Designing a nanobody against a C_GCAxxG_C_C family protein

The target is a C_GCAxxG_C_C family probable redox protein from unclassified Oscillospiraceae.

Target sequence: MDNDIVLNTKDLTTEQKGDFACSLRGQGCNCCQAVIMAFKDELGMSEQDIKRTGAAFGCGMATMEATCGALVGAGIALGLLKYEDKPIRGNSKQLITDFKEMSKATSCKDLKGIDTGVMLTPCEDCMKNAVKALAAQL

Starting nanobody, numbered sequentially rather than by an antibody scheme: QVQLQESGGGLVQPGGSLRLSCAASGSSFIFLLMGWYRQAPGKQRELVAAITSGGVTYYADSVKGRFTISRDNAKNTVYLQMNSLKPEDTAVYYCTAIDEDGNKLYWGQGTQVTVSS

All structures and binding effects described here are computed, not measured.

1. In the nanobody's CDR3, I98 rests against target M119. What happens with the larger side chain of I98Y? The mutation is predicted to diminish binding sharply. No reliable bound arrangement emerges, which suggests that a tyrosine ring fits poorly in the space isoleucine occupies.

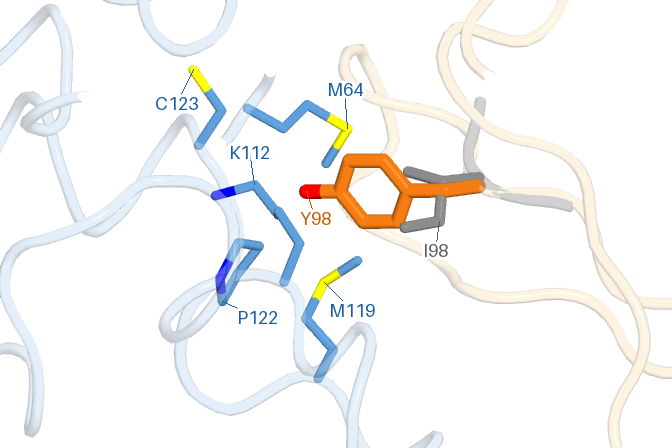
I98Y laid onto the parent's pose near target K112, M119 and P122, with the old side chain gray, the new one orange and target residues blue. In every panel, a dashed line is a polar contact in that particular model; the text goes by what most predictions agree on, which may be fewer bonds.

2. Further along CDR3, G102 forms a backbone-to-backbone hydrogen bond with target C123, while N103 lies against target P122 and E124 and hydrogen-bonds to the backbone of C123 and E124. How do G102E and N103D fare together? They are expected to hurt badly. The mutant cannot be placed with confidence, perhaps because the new acids are repelled by target E124.

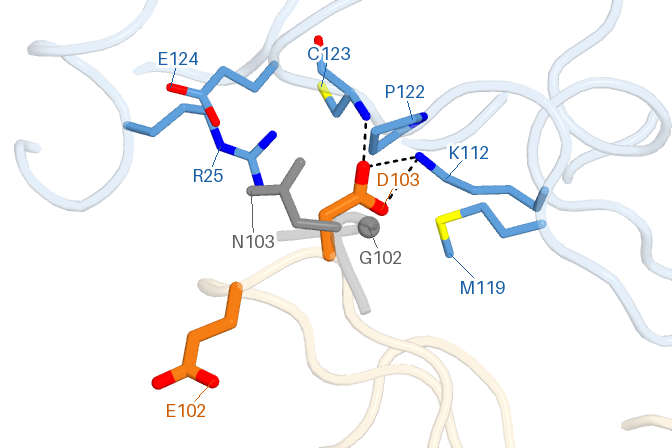
G102E and N103D near target R25, P122, C123 and E124.

3. What if N103D is paired with I98S, changing the nanobody's contacts with both target M119 and the P122 to E124 stretch? This pair is predicted to be strongly deleterious, and the pose is uncertain. Serine offers less nonpolar surface and aspartate lacks asparagine's hydrogen-bond donor, so either could be responsible.

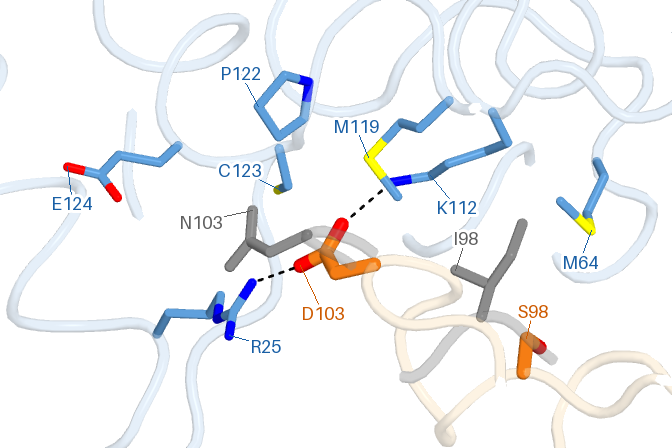
I98S and N103D with target M119, P122, C123 and E124.

4. Nanobody L105 only grazes target G117, V118 and M119. What comes of combining L105H with G102A, at the glycine bonded to target C123? A steep drop in binding is predicted, with no dependable pose. Even a methyl group may disturb the loop at 102, though the histidine could also be at fault.

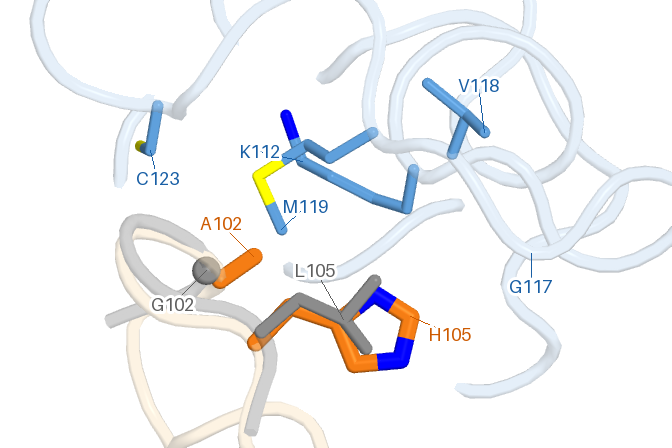
G102A and L105H beside target G117, V118, M119 and C123.

5. How do the same positions, facing target C123 and G117 to M119, respond to G102N and L105R? The mutant is expected to hurt binding, though less severely than the previous one. Its placement is unresolved, so contacts cannot explain the difference. The starting nanobody remains the parent.

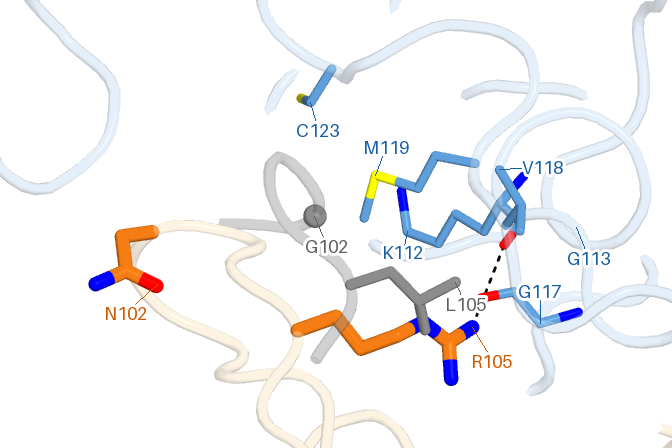
G102N and L105R near target G117, V118, M119 and C123.

6. In CDR2, G54 has no lasting contact with the target. What does G54V do? It is predicted to boost binding greatly, and this mutant becomes the parent. The valine settles against target A62, and nanobody Y58 gains contact with target I114. A small hydrophobic group probably extends the interface over previously unused nonpolar surface.

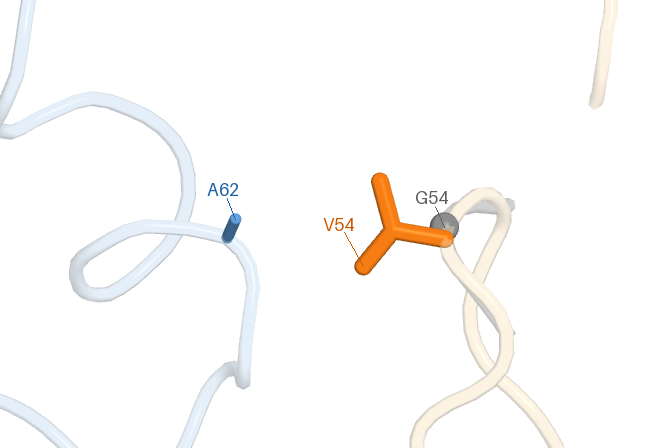
G54V next to target A62.

7. CDR3 residue D101 meets target R25 through packing, a salt bridge and a backbone hydrogen bond, while N103 holds target P122 to E124. What follows from D101E with N103L? The pair is predicted to be highly deleterious. E101 keeps the R25 interactions and adds a hydrogen bond to the backbone of target G26. L103 touches target R25 and C123 but lacks asparagine's hydrogen bonds, and nanobody G102 and I98 let go of target C123 and M119, respectively. Losing these anchors likely outweighs the added bond.

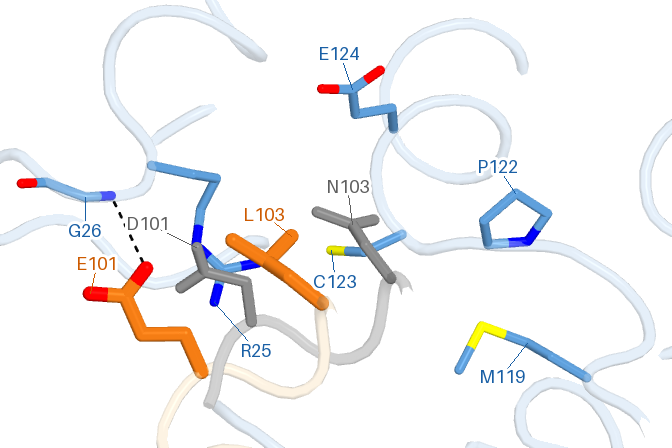
D101E and N103L with target R25, G26, C123 and E124.

8. In CDR1, L32 sits against target C59 and M64. What happens when L32F accompanies D101R, at the aspartate paired with target R25? These mutations are expected to hurt considerably. No trustworthy pose results; repulsion between the arginines and crowding by phenylalanine are both plausible causes.

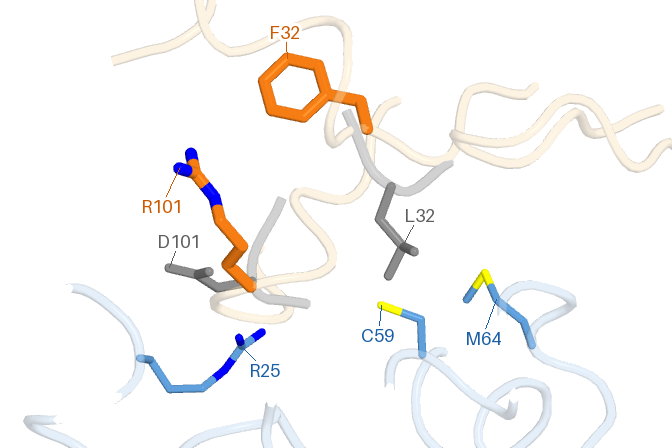
L32F and D101R laid onto the parent's pose, with target R25, C59 and M64.

9. S53 in CDR2 makes no consistent target contact, and E100 in CDR3 just brushes target R25. What is the effect of two aromatics, S53Y and E100W? Together they are predicted to diminish binding. W100 makes a backbone hydrogen bond to R25 and Y53 finds no stable partner, so the contacts leave the decline unexplained.

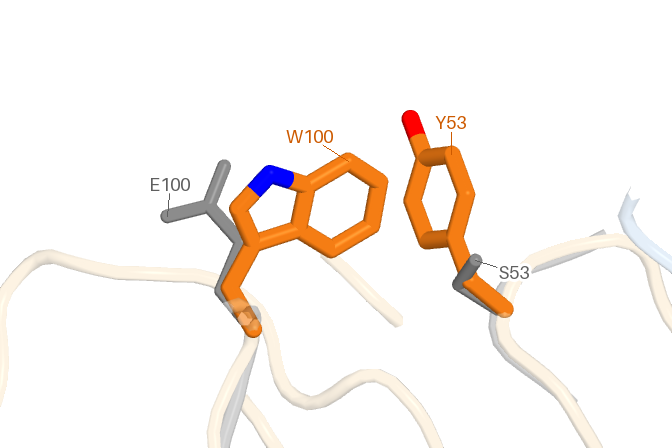
S53Y and E100W, with no target residue close enough to draw.

10. Y58 in CDR2 hydrogen-bonds to the backbone of target T63 and lies against target E65, K109 and I114. How does Y58R compare? It is predicted to be deleterious. Arginine forms salt bridges with target E65 and D115 but approaches the positive K109, and nanobody I98 loses target M119. The new charge pairs apparently cannot make up for that repulsion and the tyrosine's lost contacts.

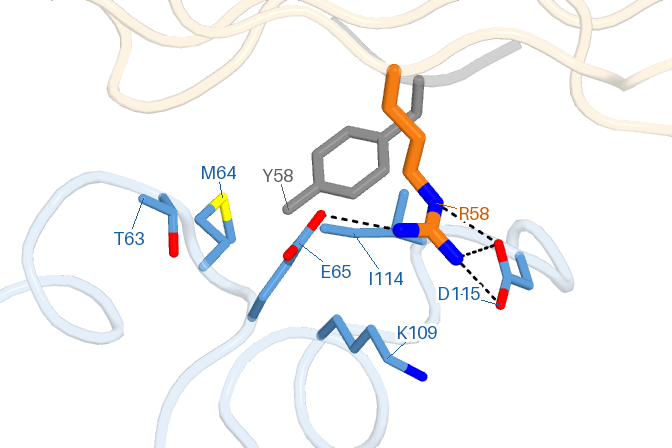
Y58R among target T63, E65, K109, I114 and D115.

11. F29 in CDR1 has no regular target partner. What if F29G joins E100W, at the glutamate that skims target R25? This combination is expected to help, and both mutations enter the parent. W100 lies against target R25 and G26 and makes a backbone hydrogen bond to R25, while nanobody D101 gives up its hydrogen bond and salt bridge there. Nanobody L105 also gains contact with target G117. Removing the phenylalanine may let the tryptophan settle, but neither mutation is tested alone.

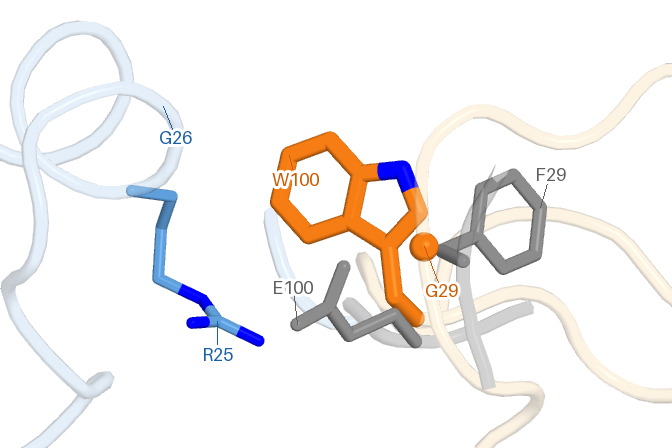
F29G and E100W with target R25 and G26.

12. Nanobody L32 still touches target C59 and M64, and S53 still lacks a steady partner. Where do L32E and S53Y lead? The pair is predicted to be beneficial, and both are carried forward. E32 retains only C59, Y53 remains unengaged, and nanobody T52 shifts from target M64 to T63. A subtle repositioning of the loops is possible, but the contacts give no clear reason for the gain.

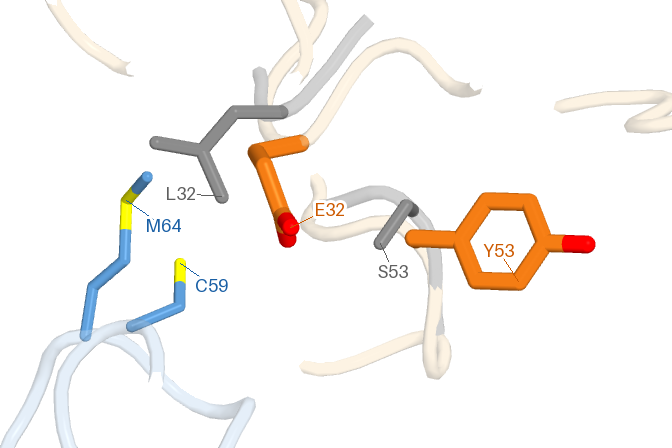
L32E and S53Y with target C59 and M64.

13. L33 in CDR1 nestles against target M64 and I114, while N103 bonds to the target backbone at C123 and E124. What results from L33F with N103G? The mutant is predicted to diminish binding markedly. F33 keeps the same partners, but G103 merely skims target M119 and P122. Nanobody Y58 trades its contacts with target K109 and I114 for a hydrogen bond to E65. The missing asparagine bonds are a likely cause, although the larger ring may also displace Y58.

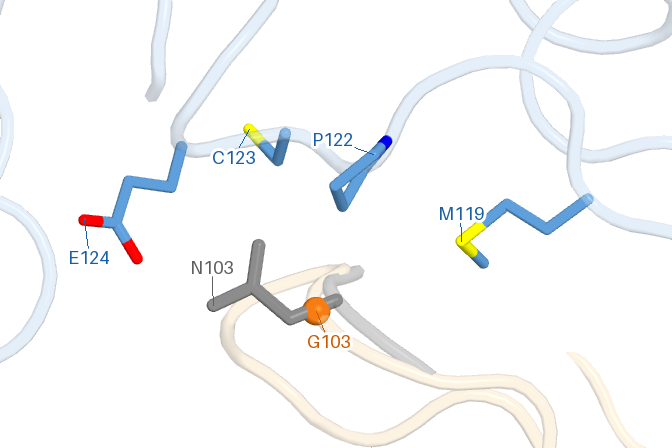
N103G near target M119, P122, C123 and E124.

14. Nanobody Y58 and N103 both hydrogen-bond to the target backbone, the former at T63 and the latter at C123 and E124. What if they exchange side chains, as Y58N and N103Y? The swap is expected to hurt severely, and it yields no convincing pose. Asparagine may be too short at 58, and tyrosine too bulky at 103.

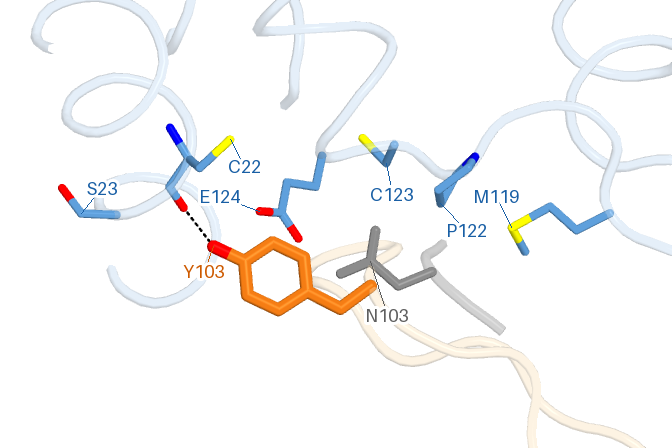
N103Y near target C22, S23, P122, C123 and E124.

15. K104 in CDR3 has only glancing contact with target M119. Does K104N matter? It is predicted to be deleterious. N104 touches M119 just as lightly, but nanobody W100 loses its packing against target R25 and G26, and L105 leaves target G117. Nanobody T52 regains target M64, and D101 its backbone hydrogen bond to R25. The effect therefore seems indirect, perhaps through the shape of CDR3.

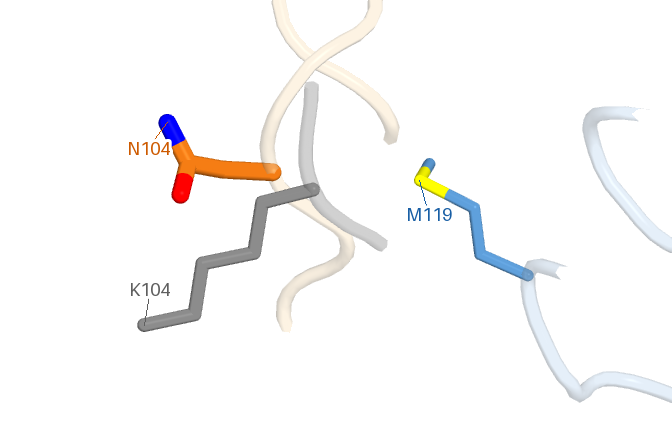
K104N beside target M119.

16. T52 in CDR2 leans on target T63. How does the longer side chain of T52Q fare? It is predicted to diminish binding greatly. The complex has no well-defined arrangement, possibly because glutamine cannot fit where the compact threonine sits.

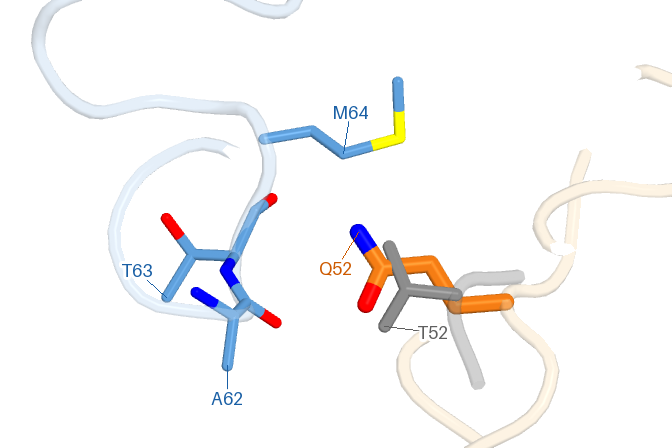
T52Q near target A62, T63 and M64.

The best design is mutant 12, which carries F29G, L32E, S53Y, G54V and E100W. It is predicted to bind far better than the starting nanobody, and its interface is modelled with confidence.

Final sequence: QVQLQESGGGLVQPGGSLRLSCAASGSSGIFELMGWYRQAPGKQRELVAAITYVGVTYYADSVKGRFTISRDNAKNTVYLQMNSLKPEDTAVYYCTAIDWDGNKLYWGQGTQVTVSS

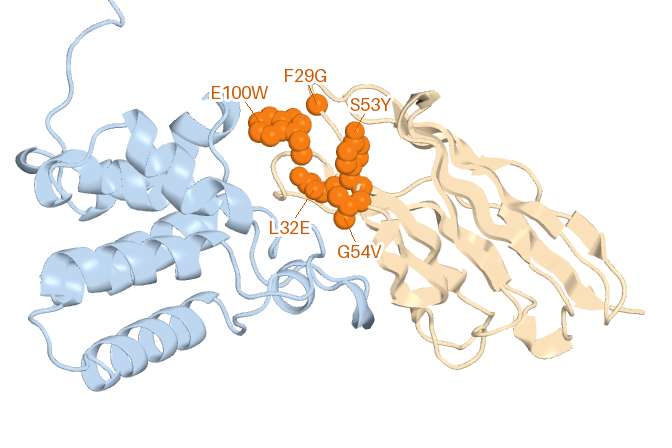
The whole final complex, with the target pale blue, the nanobody pale orange and side chains that differ from the start as orange spheres.

Against this target, the predictions favor compact side chains along its A62 to M64 loop: nanobody L33, T52, V56 and especially V54, the only gain traced to a single mutation. They also favor hydrogen bonds to exposed target backbone, from Y58 to target T63, framework Y37 to target I114, G102 to target C123, and N103 to target C123 and E124. Around these, nanobody I98 rests on target K112 in the final model, L105 and W107 cover target G117, and W100 lies over target R25 and G26. The support for nanobody W100 with G29, and for E32 with Y53, applies only to those pairs.

The predictions argue against a bulky tyrosine at nanobody position 98, a longer glutamine at 52, arginine at 58 and asparagine at 104. They also favor keeping G102 and N103, since every mutant that alters either is expected to hurt, although each of those mutants carries two mutations.